# Mutations in an antibody Fv directed at a bacterial monooxygenase

The target was a bacterial monooxygenase: MTEEKLPERYVGPVMRVGDLADAVLDAIRIDNNEREIDVDEHASYIRIKVLGLCVIHLDTVSKMVGRKITRGDIEMMMPSFEGFITTTTDSIVFRDKY

The starting Fv, numbered sequentially along each chain, was: VH: QVQLVQSGAEVKKPGSSVKVSCKASGGSISDSRTSWVRQAPGQGLEWMGWIFLLFDGTNYAQKFQGRVIITADESSNTAYMELNSLKSEDTAVYYCAKSPRFDFDGPPYNNNYALVIWGQGTMVTVSS VL: DIVLTQTPLSLPVSLGDQASISCRSSQSLLYDDDISLLHWYLQKPGQSPKLLIYKASDRASGVPDRFSGSGSGTDFTLKISRVEAEDLGVYFCSQRLQFTSYTFGAGTKLELK

Here is the predicted structure of the unmutated complex.
Amino acid sequence: MTEEKLPERYVGPVMRVGDLADAVLDAIRIDNNEREIDVDEHASYIRIKVLGLCVIHLDTVSKMVGRKITRGDIEMMMPSFEGFITTTTDSIVFRDKY
Amino acid sequence: QVQLVQSGAEVKKPGSSVKVSCKASGGSISDSRTSWVRQAPGQGLEWMGWIFLLFDGTNYAQKFQGRVIITADESSNTAYMELNSLKSEDTAVYYCAKSPRFDFDGPPYNNNYALVIWGQGTMVTVSS
Amino acid sequence: DIVLTQTPLSLPVSLGDQASISCRSSQSLLYDDDISLLHWYLQKPGQSPKLLIYKASDRASGVPDRFSGSGSGTDFTLKISRVEAEDLGVYFCSQRLQFTSYTFGAGTKLELK
């Protein structure tokens, strides 16, 4: 059953271009498939924007890129982000509120 | 090597605002995170937030959310920290500090879990 | 919030002594694999802080090998094998487990007896 909500803002990572950025984008599309997703592409980085909540499951990223990916691996390729971030050994989550 | 030079000491009244500048030389203000850290007299260090101007990214410590504004201007190669609604407990030395440059073309690593270059500090005194 | 507790708060030494400073975290700082996000800074009198050790045990550029860091998870130690006059000042541990949330210990003042 859907609930109407106030407009949310975009959140999510800025990733340096490369195979990991492509895998993160693919994982975000899989694991946030019910949310509005928009991507700003630049020559050396991409800005991935998900409305209200962006969840990165590290297992999904690992499947997309074909190797084990940790939260530290993503951080080393993520110079910036939008929203409030929480990390665990399994996930990175961006929220529009604390 | 990058050097950071901050604006001079300020004396402020409670309820007012202060804006401290941090000018970079020998490198760009925009190509790495610039953090602001304060130190009350005789106390330890307290992180306030950072800006990564290249990406228009800012982040603030929860304690300062809504009171601090961190900006930067690439043309003057300067970062700024503005703290509003000052109270006596905001009396401190305010430092800017930079993380290592993020390398778009280098190997993925090495960053910068730490603050490697620090400004000289700016004393802000809040008294009635 | 993560609290870092340093002991001792004051450490009087003679030049040439070995010194040992402890930092304990209220939560594990183990991030990925065996990486602990614990750093050490030295603030000499009248100066800004300077990075000594990052990721618990890695010396920053230009830091002499008489400085060594050890520990993992919650318990960390900074050792100075032979204290020199230039080593006097306040030592801070710091953590950055969450990407934006730095905290610092209260500091340990290394001073002459």
């Amino acid at each position: 059953m859907t609930e109407e909500k106030l407009p949310e803002r975009y959140v999510g990572p800025v990733m340096r271009v490369g195979d990991l950025a492509d895998a993160v984008l693919d994982a975000i599309r899989i694991d946030n498939n019910e949310r509005e997703i928009d991507v700003d592409e630049h020559a050396s980085y991409i800005r991935i924007k998900v409305l209200g909540l962006c969840v990165i499951h590290l297992d999904t990223v690992s499947k997309m890129v074909g190797r084990k990916i940790t939260r530290g691996d993503i951080e080393m390729m993520m110079p910036s982000f939008e929203g409030f971030i929480t990390t665990t050994t399994d996930s990175i989550v961006f929220r529009d509120k604390y | 090597q990058v050097q950071l030079v901050q604006s001079g000491a300020e004396v402020k009244k409670p309820g007012s605002s202060v804006k401290v500048s941090c000018k970079a030389s020998g490198g760009s203000i925009s190509d790495s995170r610039t953090s602001w850290v304060r130190q009350a007299p005789g106390q330890g260090l307290e992180w306030m937030g950072w800006i990564f101007l290249l990406f228009d990214g800012t982040n603030y410590a929860q304690k300062f959310q809504g009171r601090v504004i961190i900006t930067a201007d690439e043309s003057s190669n300067t970062a700024y920290m503005e703290l509003n609604s000052l109270k006596s407990e905001d009396t401190a030395v305010y430092y800017c500090a930079k993380s290592p440059r993020f390398d778009f073309d280098g190997p993925p690593y090495n960053n910068n879990y730490a603050l490697v270059i620090w400004g000289q500090g700016t004393m802000v005194t809040v008294s009635s | 919030d993560i609290v870092l507790t340093q002991t001792p708060l004051s450490l009087p030494v003679s030049l040439g002594d070995q010194a040992s400073i402890s930092c304990r975290s209220s939560q594990s700082l183990l991030y990925d694999d065996d990486i602990s996000l614990l750093h050490w800074y030295l603030q000499k009198p009248g100066q800004s802080p300077k990075l000594l050790i990052y990721k618990a045990s890695d010396r920053a550029s230009g830091v002499p090998d008489r400085f060594s860091g050890s520990g993992s998870g919650t318990d960390f130690t900074l050792k100075i094998s032979r204290v020199e006059a230039e080593d006097l000042g306040v030592y801070f541990c710091s953590q950055r487990l969450q990407f934006t949330s730095y905290t610092f210990g209260a500091g340990t003042k290394l001073e002459l007896k």

All structures and binding outcomes here were computed predictions, not measurements.

1. For VH R33G with VH L54Q, the prediction was weaker binding than that of the starting design. VH Arg33 had hydrogen-bonded to the backbone of target Pro79, whereas VH Leu54 had only grazed target Tyr45. The variant could not be placed reliably on the target. Losing the arginine's bond seemed the likelier cause, although the mutations were not tested separately.

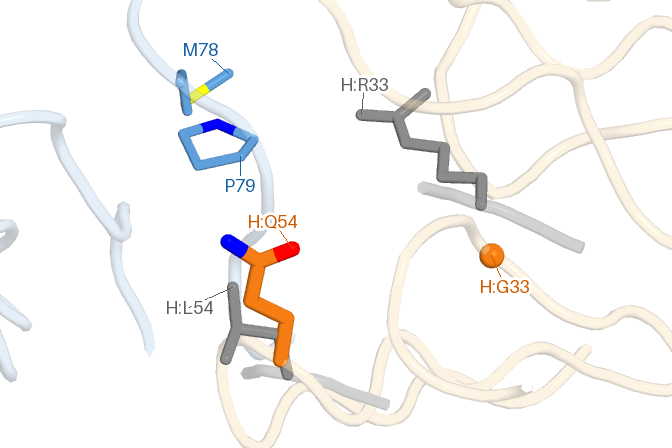
VH L54Q and R33G near target Met78 and Pro79, with old side chains in gray, new ones in orange and target residues in blue. Dashes in these pictures mark polar contacts in a single prediction; some don't hold up in repeat predictions, and the text doesn't count them.

2. The form carrying VH F102R and VH N110I was predicted to perform far worse than the current lead, still the starting design. VH Phe102 had rested against target Arg16 and Pro79, while VH Asn110 had scarcely reached target Met76. No dependable binding mode emerged. Replacing an aromatic ring with a positive charge beside target Arg16 plausibly traded packing for repulsion, but the isoleucine may also have contributed.

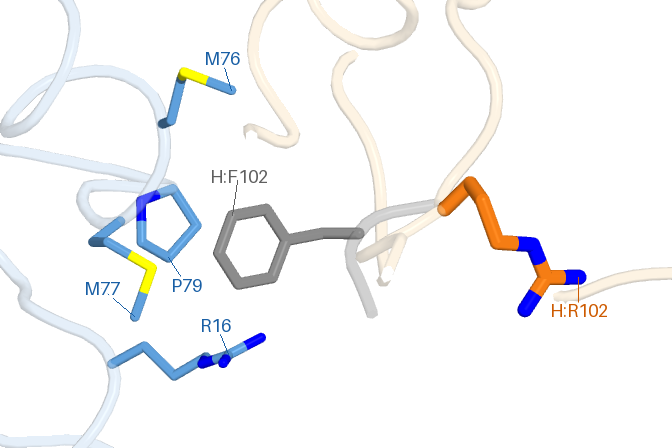
VH F102R overlaid on the earlier pose, with target Arg16, Met76, Met77 and Pro79.

3. The variant with VH F55S and VH N110W lost a great deal of predicted affinity. VH Phe55 had nestled among target Val14, Tyr45, Pro79 and Ser80, its backbone hydrogen-bonded to target Arg47. Serine was probably too small to fill that space, and tryptophan may have been too bulky near target Met76. The variant's placement was too uncertain to confirm either idea.

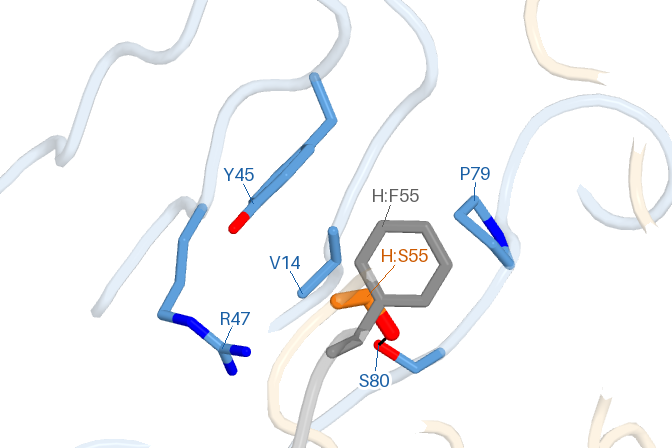
VH F55S with target Val14, Tyr45, Arg47, Pro79 and Ser80.

4. With VH F102S alone, affinity was estimated to be lower than that of the current lead. The model gave no trustworthy complex, but this step isolated the position. Because a small, neutral residue was also unfavorable, the ring's packing against target Arg16 and Pro79 appeared to matter apart from any charge repulsion.

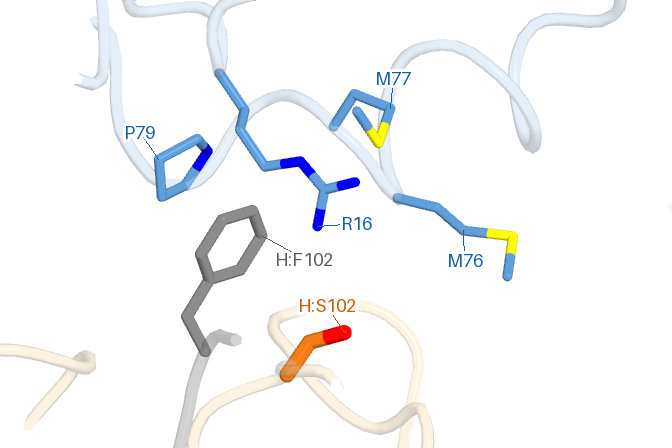
VH F102S overlaid on the earlier pose, with target Arg16, Met76, Met77 and Pro79.

5. The pair VH R33D and VL Y31N underperformed the current lead in predicted binding. Aspartate could not donate the hydrogen bond that VH Arg33 had made to the target Pro79 backbone. Asparagine lacked the broad ring of VL Tyr31, which had lain against target Arg71 and Gly72. Either loss could have explained the decline, and the new contacts could not be assigned with confidence.

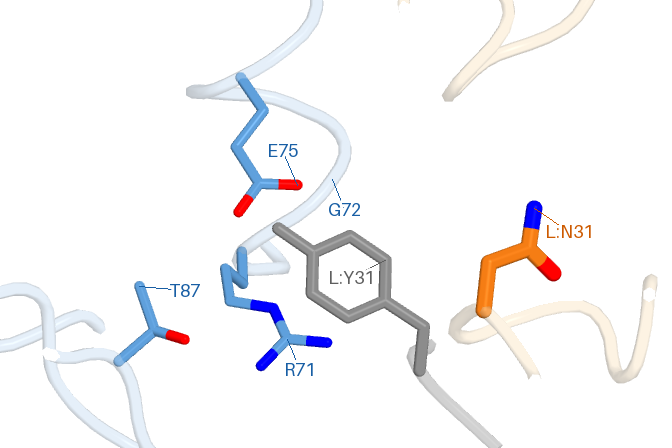
VL Y31N with target Arg71, Gly72, Glu75 and Thr87.

6. With VH F52T and VH D103W, computed affinity seemed about the same as that of the current lead, which was retained. In a shifted pose, VH Thr52 touched and hydrogen-bonded to target Ser80, where phenylalanine had leaned on target Pro79. VH Trp103 lay against target Arg16 and Ser44, replacing a bond from the aspartate's backbone to that arginine. The new contacts may have offset the lost ones.

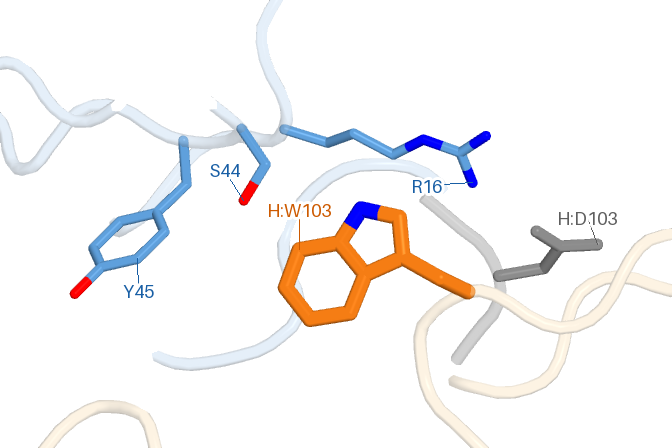
VH D103W with target Arg16, Ser44 and Tyr45.

7. For VH L54E with VL T100V, the prediction was stronger binding, and this variant became the current lead. VL Thr100 had made no lasting contact, but the similarly sized, nonpolar valine packed against target Phe81. VH Glu54, like the leucine, only brushed target Tyr45. As the Fv moved, VH Gln65 met target Phe84, VH Phe104 met target Met77, and the VH Asp56 backbone bonded to target Arg47. The valine's hydrophobic contact was a plausible contributor, though neither mutation was tested alone.

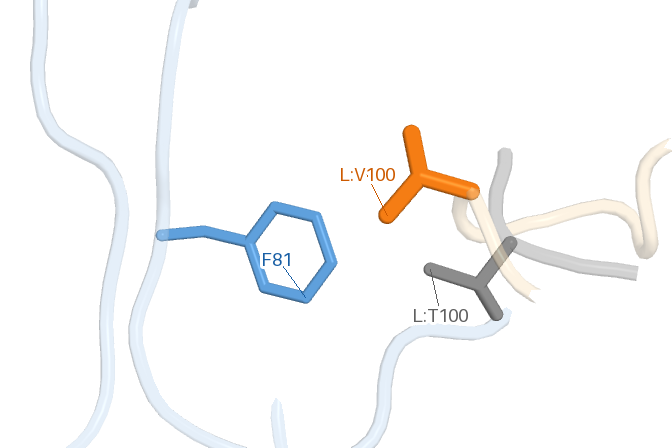
VL T100V with target Phe81.

8. The form carrying VH R33F and VH Y113W was predicted to perform worse than the current lead. VH Phe33 skimmed target Pro79 without the arginine's hydrogen bond, and VH Trp113 lost the tyrosine's faint contact with target Glu75. Also gone were the salt bridge from VL Arg96 to that glutamate, the packing of VH Phe102 against target Pro79, and the VH Asp56 bond. Each replacement of VH Arg33 had accompanied a decline, but always alongside another mutation.

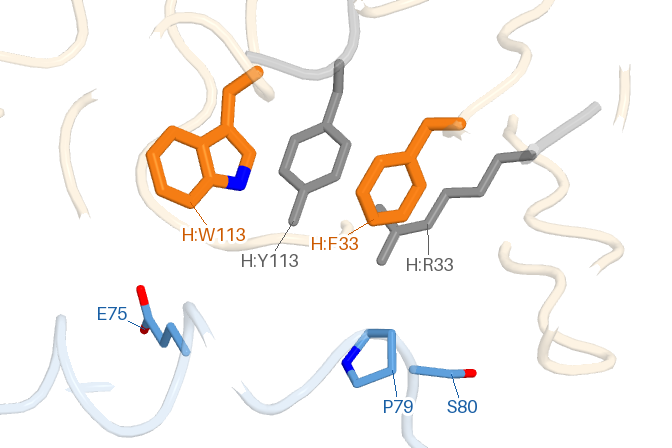
VH R33F and Y113W with target Glu75, Pro79 and Ser80.

9. The VL D32Q variant lost predicted affinity. In the current lead, VL Asp32 formed a salt bridge with target Arg71, whereas the neutral glutamine hydrogen-bonded to target Thr70. In this pose, the charge pair was apparently worth more than the bond that replaced it.

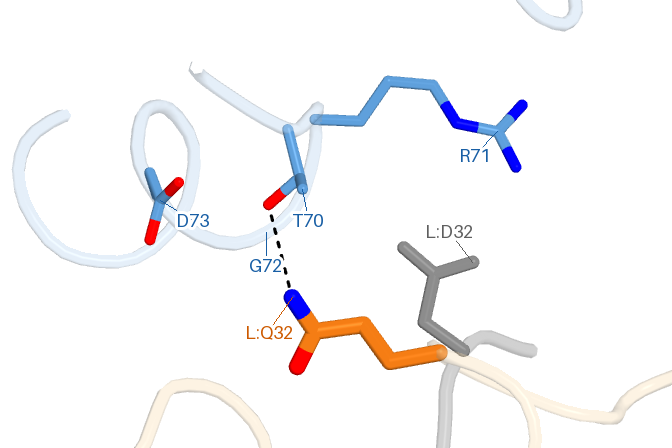
VL D32Q with target Thr70, Arg71, Gly72 and Asp73.

10. With VH G106F and VL D32S, affinity was estimated to be lower than that of the current lead. VL Ser32 gave up the salt bridge to target Arg71, and VH Phe106 found no stable partner where glycine had grazed target Met76. VL Tyr31 gained contacts with target Gly72 and Glu75, and VH Gln65 with target Tyr98, but VL Val100 left target Phe81 and the VH Asp56 bond disappeared. The result fitted a role for the salt bridge, although replacing a flexible glycine may also have strained the loop.

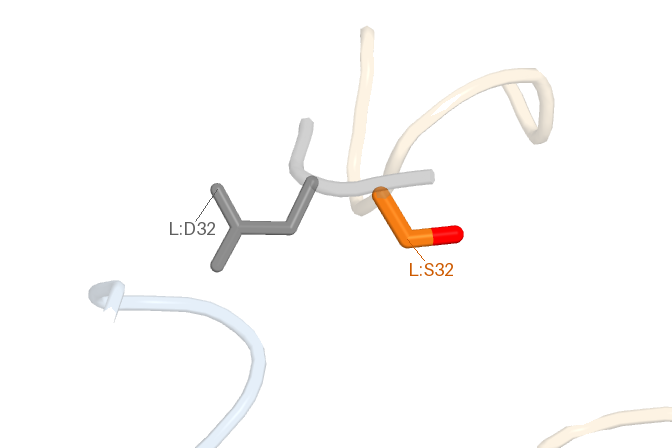
VL D32S with the old binder overlaid on the new pose and no target residue close enough to draw.

11. VH Y109E far outperformed the current lead in predicted binding and was carried forward. The tyrosine had only brushed target Gly72, and the glutamate only brushed target Met76, so direct contacts did not explain the gain. The pose shifted, however: VH Arg33 bonded to the target Met78 backbone, VH Phe55 met target Ser80, and VH Phe102 met target Arg16. Meanwhile VH Asp56 lost its bond and VH Phe104 left target Met77. The mutation may have acted indirectly, letting the Fv sit more favorably.

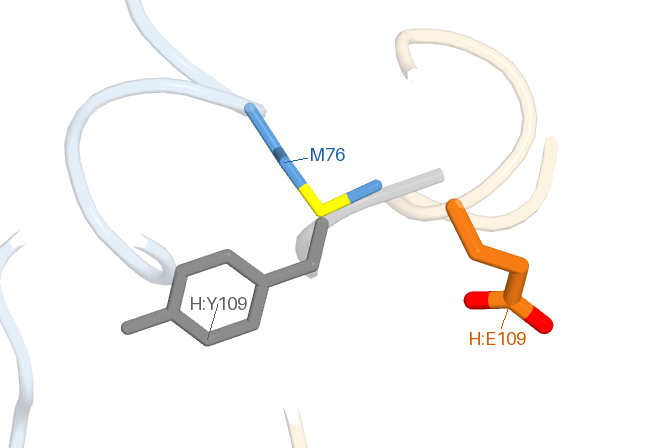
VH Y109E near target Met76, with the old binder overlaid on the new pose.

12. With VH F102Y, computed affinity seemed lower than that of the current lead. Phenylalanine had packed against target Arg16, Met77 and Pro79, whereas tyrosine hydrogen-bonded to the backbone of target Glu75 and Met76. The Fv moved, gaining contacts through VH Trp50, Asp56 and Asn59. It lost the bonds from VH Arg33 to target Met78 and from VH Asp103 to target Arg16, and VH Phe55 left target Ser80. Satisfying the added hydroxyl perhaps drew the ring away from a better nonpolar fit.

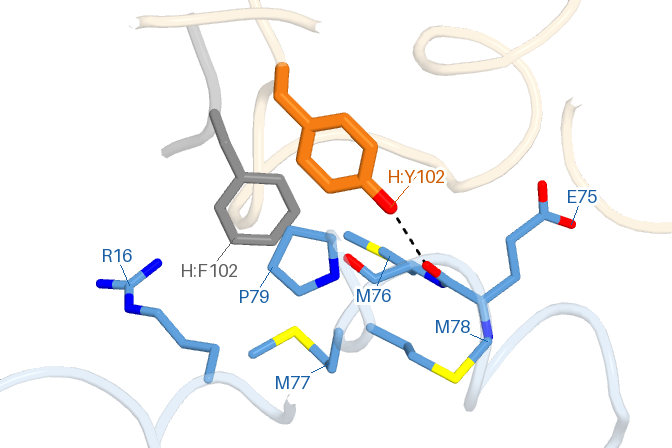
VH F102Y with target Arg16 and Glu75 through Pro79.

13. For VL Y31L, the prediction was much weaker binding. The tyrosine had covered target Gly72, Asp73 and Met76, but leucine reached only the glycine. In the altered pose, the contacts gained in step 11 disappeared, and new ones through VH Phe102, VH Phe104 and VL Asp32 evidently did not compensate. A broad, flat ring seemed to suit this helical surface better than a branched aliphatic chain.

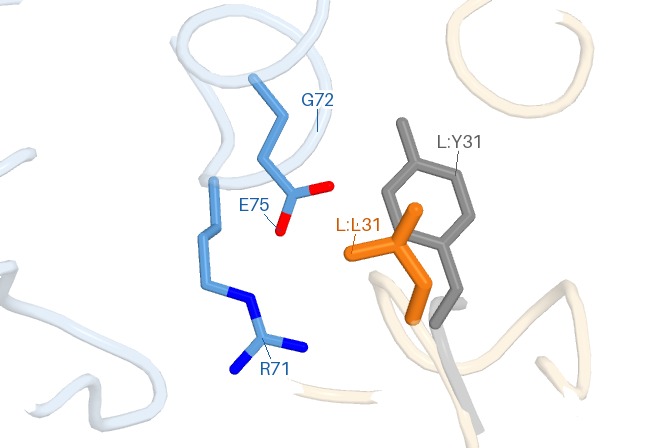
VL Y31L near target Arg71, Gly72 and Glu75, with the old binder overlaid on the new pose.

14. The variant with VH E54K and VL D32S gained predicted affinity and became the current lead. VH Lys54 just reached target Tyr45, where the glutamate had made no consistent contact. VL Asp32 had already lost its salt bridge in the pose from step 11, which may explain why an equally disengaged serine was now acceptable. Elsewhere, VL Val100 met target Ile85 and VH Phe102 left target Met77. These small changes did not clearly explain the gain or assign it to either mutation.

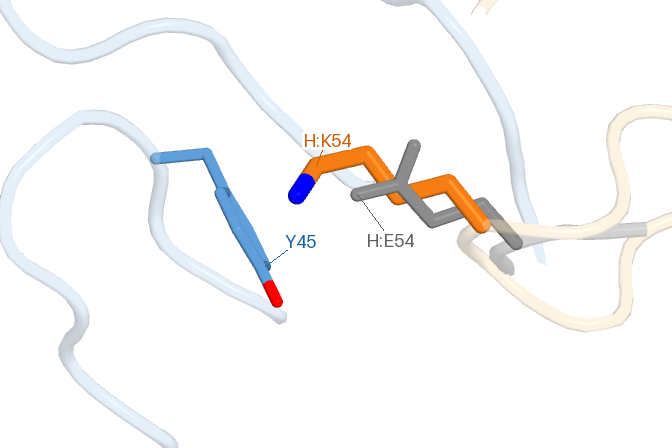
VH E54K with target Tyr45.

15. The form carrying VH G57P and VH D105G was predicted to perform far worse than the current lead. Before and after, VH position 57 only skimmed target Ser80 and Phe81, and VH position 105 only skimmed target Arg16. More distantly, VL Phe99 exchanged target Thr87 and Ile92 for Phe81. The contacts hardly accounted for so large a drop. Since proline restricts a backbone and glycine loosens it, altered loop behavior was a possible cause.

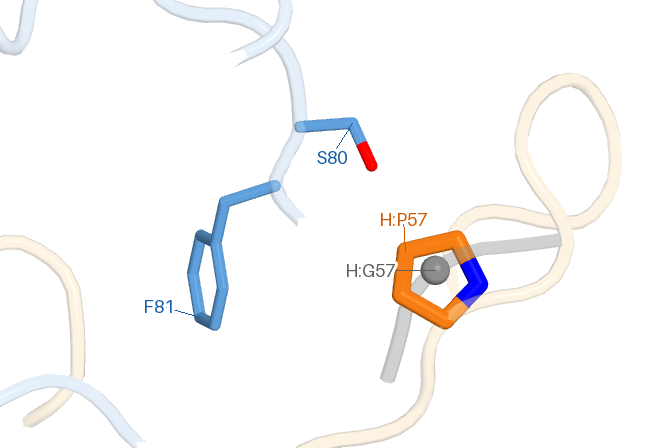
VH G57P with target Ser80 and Phe81.

16. With VH Y113F, affinity was estimated to be close to that of the current lead, and the mutation was not kept. Removing the hydroxyl eliminated hydrogen bonds to the backbone of target Glu75 and Met78, but the ring stayed against the glutamate, and VH Phe102 regained target Met77. Those bonds either added little or were balanced by the extra packing.

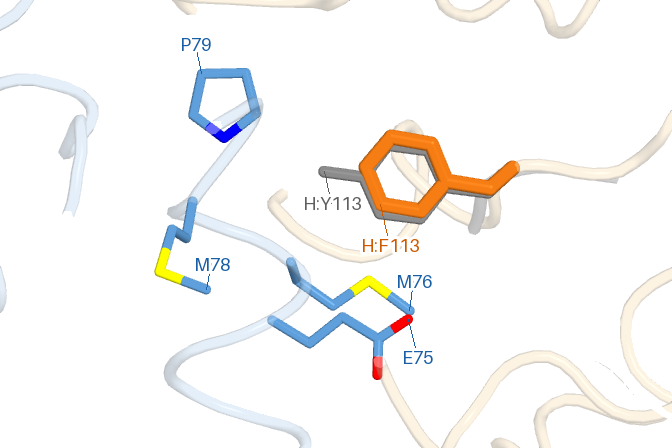
VH Y113F with target Glu75, Met76, Met78 and Pro79.

17. The pair VL R96G and VL Q98E roughly matched the current lead in predicted binding and was not carried forward. Glycine abolished the salt bridge between VL Arg96 and target Glu75. VL Glu98, replacing a glutamine with only glancing contacts, formed a salt bridge with target Arg71 and a hydrogen bond to target Thr87, while VL Phe99 left target Thr87 and Ile92. One charge pair may have stood in for the other.

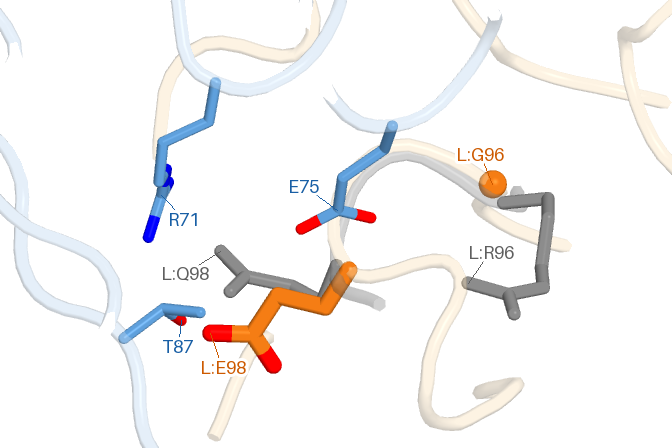
VL Q98E and R96G with target Arg71, Glu75 and Thr87.

The best design overall came from step 14 and was predicted to bind far better than the starting Fv. It carried VH L54K, VH Y109E, VL D32S and VL T100V: VH: QVQLVQSGAEVKKPGSSVKVSCKASGGSISDSRTSWVRQAPGQGLEWMGWIFLKFDGTNYAQKFQGRVIITADESSNTAYMELNSLKSEDTAVYYCAKSPRFDFDGPPENNNYALVIWGQGTMVTVSS VL: DIVLTQTPLSLPVSLGDQASISCRSSQSLLYSDDISLLHWYLQKPGQSPKLLIYKASDRASGVPDRFSGSGSGTDFTLKISRVEAEDLGVYFCSQRLQFVSYTFGAGTKLELK

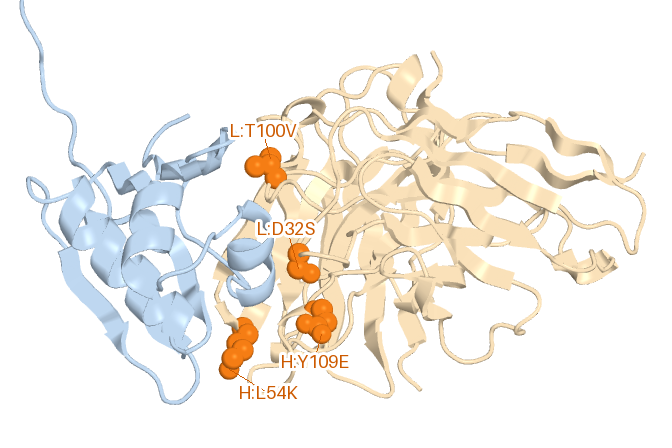
The whole final complex, with the target in pale blue, the binder in pale orange and side chains that differ from the start as orange spheres.

The predictions favored aromatic side chains around target Arg16, Tyr45 and the Pro79 to Phe81 loop, supplied by VH Trp50, Phe52, Phe55, Phe102 and Phe104. The evidence was clearest for phenylalanine at VH position 102, where both serine and tyrosine fared worse. VH Arg33 appeared useful as a hydrogen-bond donor to the backbone of target Met78 and Pro79, although neither it nor VH Phe55 was mutated alone.

Along the target helix, the predictions favored the ring of VL Tyr31 and accepted either tyrosine or phenylalanine at VH position 113. VL Arg96 paired with target Glu75, though a salt bridge to target Arg71 seemed a possible substitute. Nonpolar VL Phe99 and Val100 covered the patch around target Ile85, and glutamate was strongly preferred to tyrosine at VH position 109, near target Met76. The modelled outcomes argued against shrinking VH Phe102 or VL Tyr31 and, less certainly, against replacing VH Arg33 or Phe55, or combining proline at VH position 57 with glycine at VH position 105.